User: The target is the RlpA-like protein double-psi beta-barrel domain-containing protein from Microthrixaceae.

Target sequence: MPTRLNLRRLLGGAAALLLAATGCVSAPRSSTTHYQSGAASYYHVGGGTVAFPRVRTSNGCAHRTAAPGTVLQLRRGNRSTTCVVNDRGPFIRGRIVDLQAHQFRQLGPLSAGVLRGVEVRY

Starting minibinder: VSKIKKDLKKRLKKAGIKNVDLSKFSKEELIALLAKVSQAFGQGPEPYEAELEKAVKSPNFRKNFRKFKKLDEKGQKKAIKKILKEKNQ

Structure prediction before any mutation:
């Protein structure tokens, strides 16, 4: 599942301007960059039973639609982190990603319970 | 145990669920309810992070909580109210 890393740098939001050099190269168009803005919550449950247990990672997260194994680029203000999709959800409106506590802490305090203003790119 | 009951009552009250009786819940059941309330109402896990991490190692907890997480906002609130009602019947 390493294909996301190289394309993500080329296809991020600002990378739309940076793609002038890569033009109509066939591979980049089939690997679209997605952007979401919304809230992040956390599981309380690290590891355990997930929708895609074959995605072996300690850095797993839940996302409604990204393919299993997709690396999500997460940002909130000046803070950033990543996670690897191994589960589906969250299903509460406005929440775009469910994180483990260690991932969530990199974006804001656990005491908030839900962090708003989270950007997801993948 | 008595501290988690007080904290849960406060969390439920903030969510509009008042006059709850938690006297019949075991510690394990209180931790499971805490996880559901925290998830449904966007509340933090502090100071029960260690208890929650221990609870997630239980297959019954994982199965039950996974089913709960598949529910939308309305479904999660309804499931919490049902748990409270059934325990006090």
């Amino acid at each position: 599942m390493p294909t996301r890393l190289n394309l993500r740098r080329l296809l991020g939001g600002a990378a739309a301007l940076l793609l002038a050099a890569t033009g109509c190269v066939s591979a980049p168009r089939s690997s679209t960059t997605h952007y979401q803005s919304g809230a992040a919550s956390y599981y309380h449950v690290g590891g355990g039973t997930v929708a895609f247990p074959r995605v072996r990672t300690s850095n797993g997260c839940a996302h409604r639609t990204a393919a299993p194994g997709t690396v999500l680029q997460l940002r909130r203000g000046n803070r950033s982190t990543t996670c690897v999709v191994n589960d589906r959800g969250p299903f509460i409106r406005g929440r775009i990603v469910d994180l483990q506590a260690h991932q969530f802490r990199q974006l804001g305090p656990l005491s908030a319970g839900v962090l708003r203003g989270v950007e997801v790119r993948y | 145990v008595s501290k988690i009951k007080k904290d849960l009552k406060k969390r439920l009250k903030k969510a509009g669920i008042k006059n709850v009786d938690l006297s019949k819940f075991s510690k394990e059941e209180l931790i499971a309810l805490l996880a559901k309330v925290s998830q449904a109402f966007g509340q933090g896990p502090e100071p029960y992070e260690a208890e929650l991490e221990k609870a997630v190692k239980s297959p019954n907890f994982r199965k039950n909580f996974r089913k709960f997480k598949k529910l939308d906002e309305k479904g999660q609130k309804k499931a919490i109210k049902k748990i409270l009602k059934e325990k006090n019947q």

Model: All structures and outcomes here are computed predictions, and none has been checked by experiment.

User: What does the binder mutation Q76Y do?

Model: Gln76, in the binder's fifth helix, rests against the target's Ile92. The mutant ranks far worse than the start and has no reliable predicted pose. A rigid ring may fit poorly where the slimmer glutamine sits.

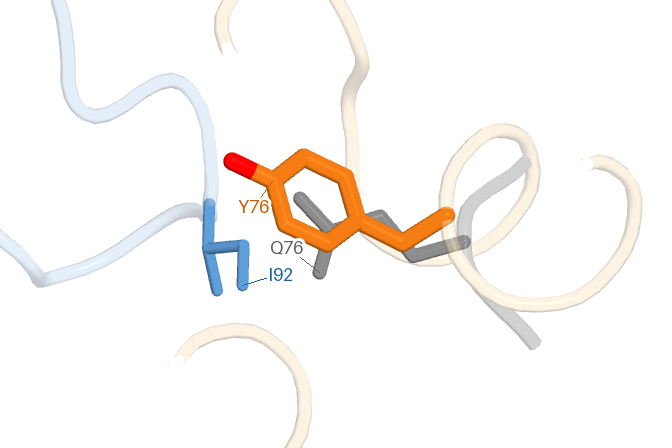
Q76Y beside target Ile92, with the old side chain in gray, the new one in orange and the target in blue. In every panel, a dashed line is a polar contact in that particular model; only those that persist from model to model count as bonds in the text.

User: What about G44D?

Model: Gly44, in a binder loop, grazes the target's Tyr42, Leu110, Ser111 and Gly113. With aspartate the design ranks far worse, and its placement becomes uncertain. The spot may lack room for a charged side chain, or the loop may need glycine's flexibility.

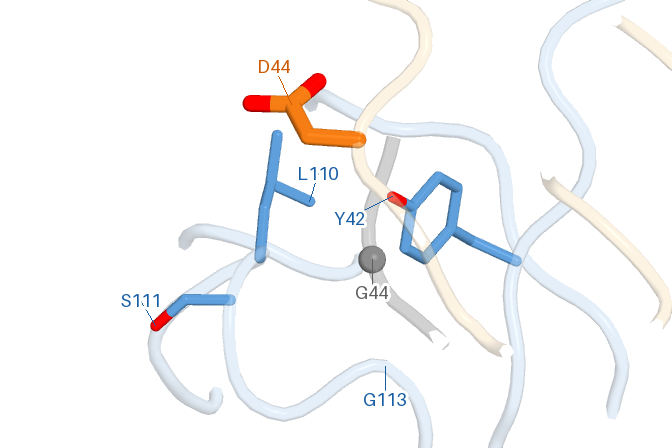
G44D with target Tyr42, Leu110, Ser111 and Gly113.

User: And S38Y?

Model: Ser38, in the binder's second helix, makes only faint contact with target His44. This mutant also ranks far worse. No dependable complex emerges, so crowding by the much larger tyrosine is only a guess.

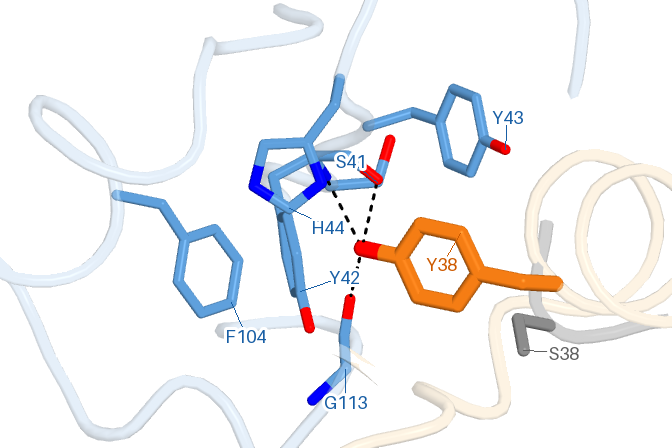
S38Y with nearby target residues, including Tyr42, Tyr43 and His44.

User: How does V56Y fare?

Model: Val56, in the binder's third helix, makes a nonpolar contact with target Val45. Tyrosine ranks far worse, leaving the binder without a clear position. Its ring is perhaps too bulky for the place where the two valines meet.

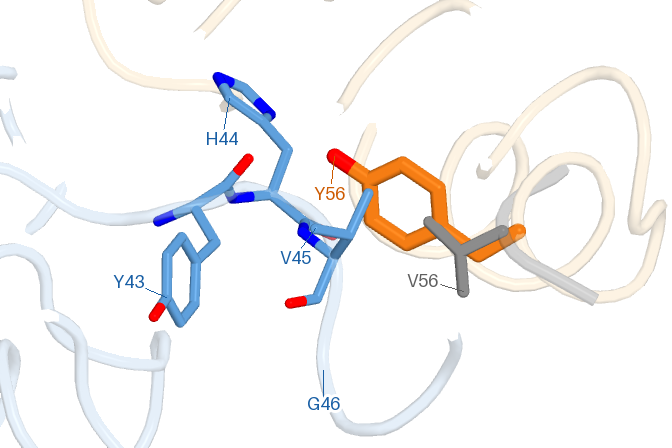
V56Y laid onto the earlier design's pose, with target Tyr43, His44, Val45 and Gly46.

User: What happens with Q76R?

Model: This again replaces the binder glutamine lying against target Ile92. It ranks far worse, with no trustworthy pose. Arginine and tyrosine differ chemically but are both larger than glutamine, which suggests that space is limited.

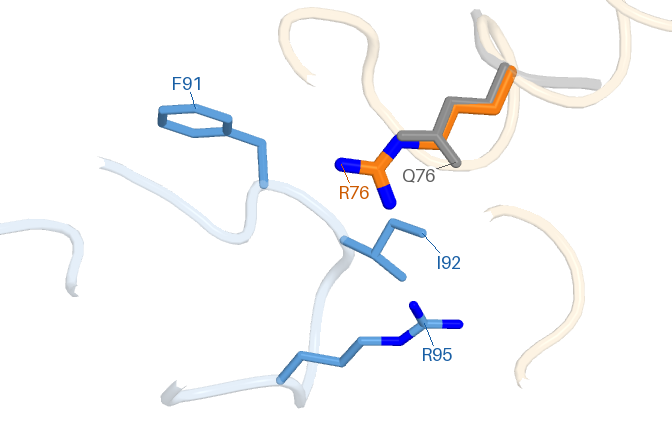
Q76R laid onto the earlier design's pose, with target Phe91, Ile92 and Arg95.

User: What does E46N do?

Model: The binder's loop residue Glu46 sits against target Ser111. The mutant ranks worse than the start and cannot be placed with confidence. Asparagine is shorter and neutral, so the loss of either reach or charge could matter.

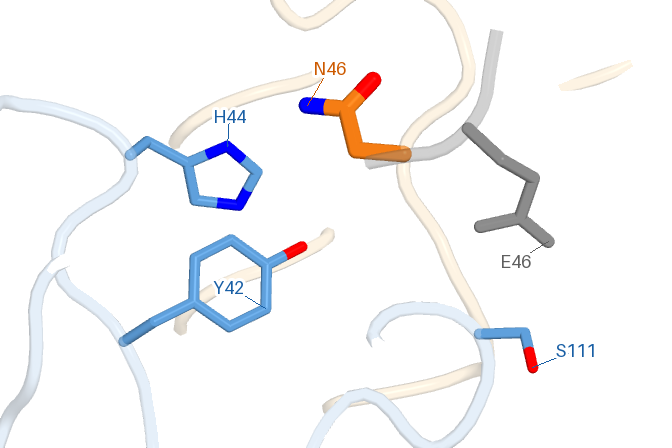
E46N overlaid on the earlier design's pose, with target Tyr42, His44 and Ser111.

User: How about A40D?

Model: Ala40, in the binder's second helix, brushes target Ile92 and Arg95. Aspartate here ranks far worse, and the arrangement of the complex is unresolved. Although it could in principle pair with the arginine, putting a charge beside the nonpolar isoleucine may cost more.

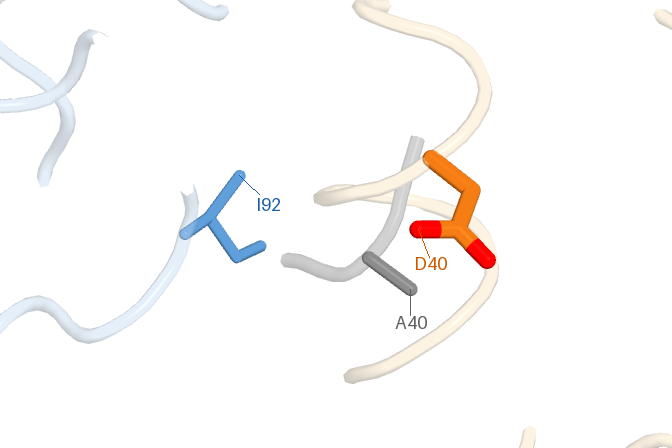
A40D overlaid on the earlier design's pose, with target Ile92.

User: And F65Y?

Model: Phe65, in the binder's fourth helix, leans on target Val45. The ranking is essentially unchanged, so the start remains the running best. Tyr65 trades that contact for light touches on target Tyr43 and His44. The position seems to tolerate the added hydroxyl without profiting from it.

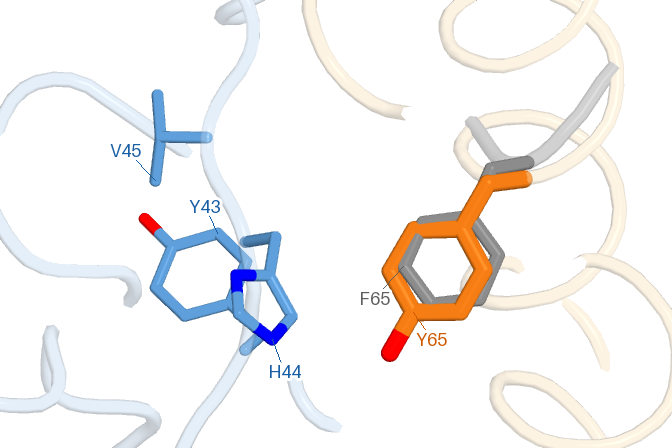
F65Y with target Tyr43, His44 and Val45.

User: What comes of E73Q?

Model: Glu73, in the binder's fifth helix, lies against target Ile92. The mutant ranks far worse and yields no reliable pose. Glutamine keeps nearly the same shape, so the negative charge may matter, though contact with an isoleucine doesn't explain why.

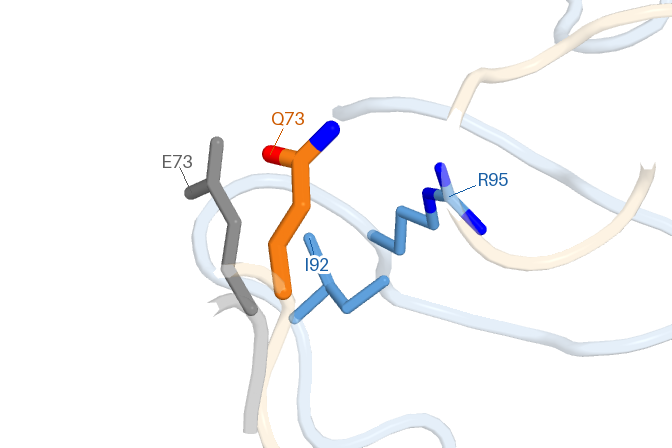
E73Q laid onto the earlier design's pose, with target Ile92 and Arg95.

User: What about R66Y?

Model: Arg66, in the binder's fourth helix, contacts target Thr49 and Val50 and forms a salt bridge with target Asp87. The mutant ranks far better and becomes the running best.

Tyr66 gives up the salt bridge but keeps the packing and hydrogen-bonds to the backbone of target Ala51. Binder Lys69 now pairs with Asp87, while binder Val56 and Arg62 gain contacts with target His44 and Gly46, respectively. Tyrosine probably suits this target loop by offering both a flat packing surface and a hydrogen-bonding group.

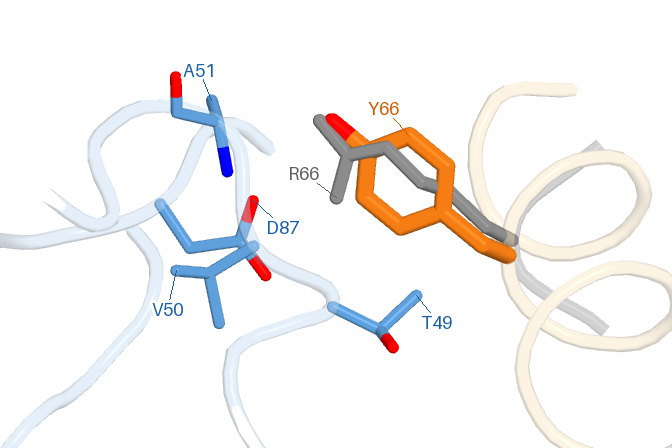
R66Y with target Thr49, Val50, Ala51 and Asp87.

User: With R66Y carried forward, what does R62K do?

Model: In the running best, Arg62 of the fourth helix touches target Gly46 and Thr49 and hydrogen-bonds to the latter. Lysine ranks worse. It keeps only the Gly46 contact, and binder Tyr66 loses its bond to target Ala51. Positive charge alone seems insufficient without arginine's longer reach and broad hydrogen-bonding tip.

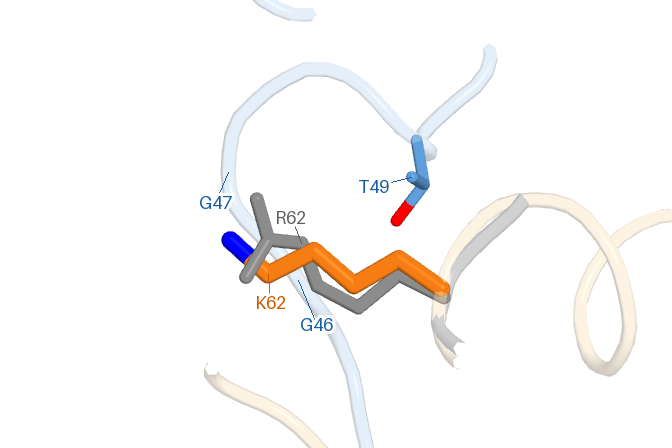
R62K with target Gly46, Gly47 and Thr49.

User: How does G42K fare?

Model: Gly42, in a binder loop, skims target Arg95, Ala112, Gly113 and Val114. Against the running best, the mutant ranks far worse, with no well-defined placement. Lysine might crowd this patch, be repelled by the arginine or alter the loop's shape.

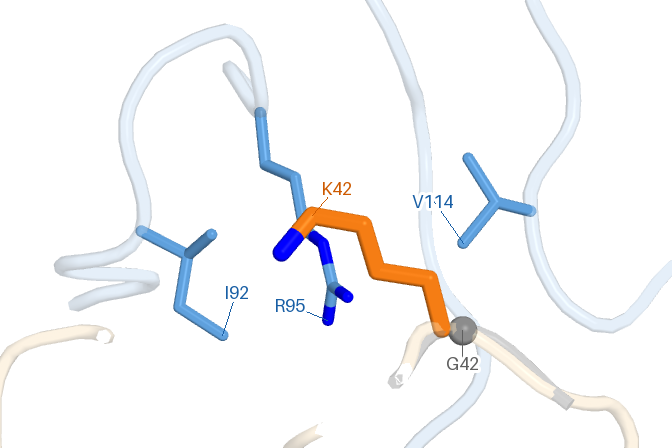
G42K laid onto the earlier design's pose, with target Ile92, Arg95 and Val114.

User: And R62H?

Model: This replaces the binder arginine that contacts target Gly46 and hydrogen-bonds to target Thr49. The result ranks worse. His62 nestles against target Gly46, Gly47 and Thr49 and bonds to the Gly46 backbone. Like lysine, however, it lacks the hydrogen bond to Thr49, which may account for both results.

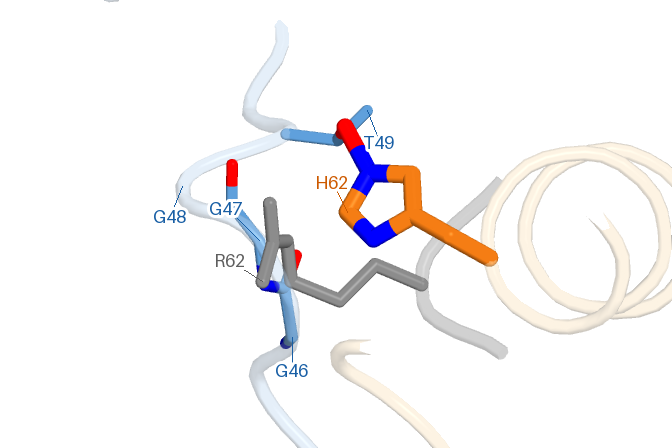
R62H with target Gly46, Gly47, Gly48 and Thr49.

User: What happens with P45A?

Model: Pro45, in a binder loop, rests on target Tyr42 and Leu110. Alanine ranks far better, so P45A joins R66Y in the running best.

The Ala45 backbone hydrogen-bonds to target Tyr42. Binder Gln39 gains a hydrogen bond to target Asp98, binder Glu49 gains one to Tyr42, and binder Glu46 now meets Leu110. In exchange, Glu49 loses a salt bridge to target Arg105, and binder Lys69 loses its links to target Asp87 and the Arg88 backbone. Replacing proline frees a backbone NH and relaxes the loop, which plausibly allows a better fit.

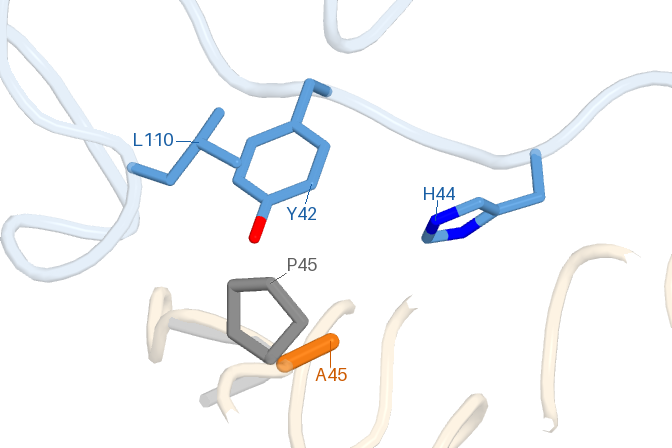
P45A with target Tyr42, His44 and Leu110.

User: What does L71F do on that background?

Model: Leu71, in a binder loop, only just reaches target Phe91. The mutant ranks far worse. Phe71 lightly touches target Phe91 and Ile92, and the binder shifts. Its Gln39, Ala45 and Glu46 lose their respective contacts with target Asp98, Tyr42 and Leu110. Gln39 turns to target Gly113 and the Tyr42 backbone, and Ala45 to the backbone of target Ser111. The larger ring may nudge the binder into a less favorable position.

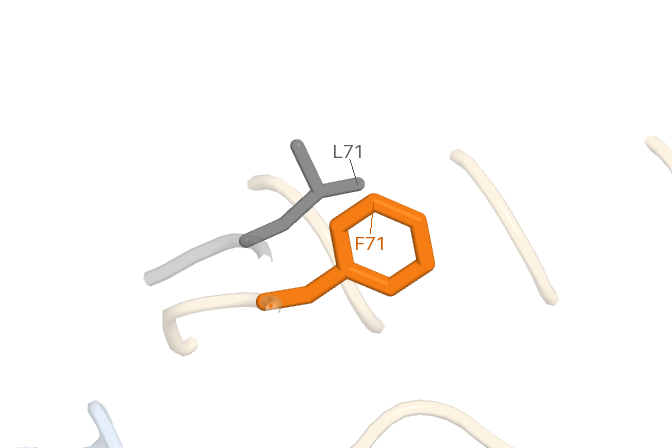
Close-up of L71F, with no target residue near enough to be drawn.

User: How about V56D?

Model: Binder Val56 now sits against target His44, Val45 and Gly46. Aspartate ranks worse than the running best. It still touches Val45 and hydrogen-bonds to the Gly46 backbone. Binder Ser38 gains a bond to His44, and binder Gln39 bonds to the backbones of target Tyr42 and His44 in place of target Asp98. Binder Glu46 loses target Leu110, and binder Glu49 its bond to Tyr42. Together with V56Y, this suggests that the site prefers a compact, nonpolar side chain.

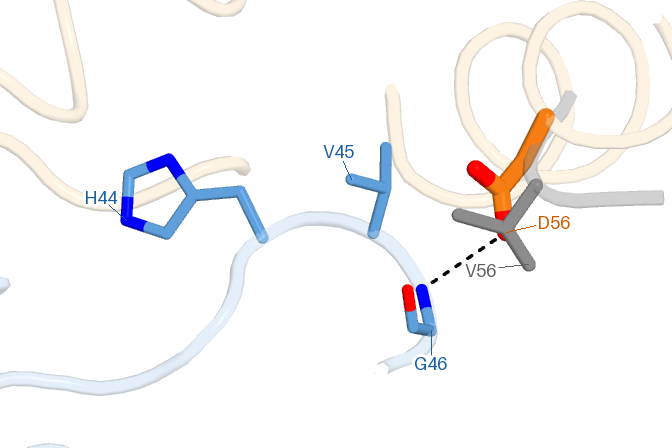
V56D with target His44, Val45 and Gly46.

User: Which design is best overall?

Model: The design carrying R66Y and P45A is best. It ranks far better than the start, and its interface is predicted with confidence.

Its sequence: VSKIKKDLKKRLKKAGIKNVDLSKFSKEELIALLAKVSQAFGQGAEPYEAELEKAVKSPNFRKNFYKFKKLDEKGQKKAIKKILKEKNQ

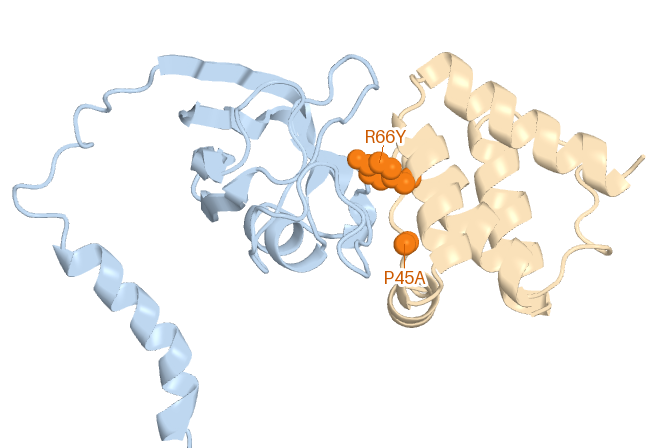
The whole final complex, with the target in pale blue, the binder in pale orange and the side chains changed by P45A and R66Y as orange spheres.

User: What does this target want from a binder?

Model: The predictions favor packing combined with hydrogen bonds, largely along the target's loops. At binder position 66 they favor tyrosine, which lies on target Thr49 and Val50 and, in the final complex, bonds to target Ala51 and Asp87. At 62 they favor arginine, reaching target Gly46, Gly47 and Thr49. Alanine is preferred to proline at 45, where its backbone joins binder Glu49 in bonding to target Tyr42.

Nonpolar contact comes from binder Leu52 and compact Val56 around target His44, and from position 65, where phenylalanine meets target Tyr43 and tyrosine appears tolerable. Binder Gln39 and Lys69 supply polar partners for target Asp98. The predictions also favor keeping binder Glu46 by target Leu110, and binder Glu73 and Gln76 against target Ile92.

On the binder, they disfavor extra bulk at 38, 56, 71 and 76, aspartate at 40 or 56, charged replacements for Gly42 and Gly44, neutral amides at 46 and 73, and lysine or histidine at 62.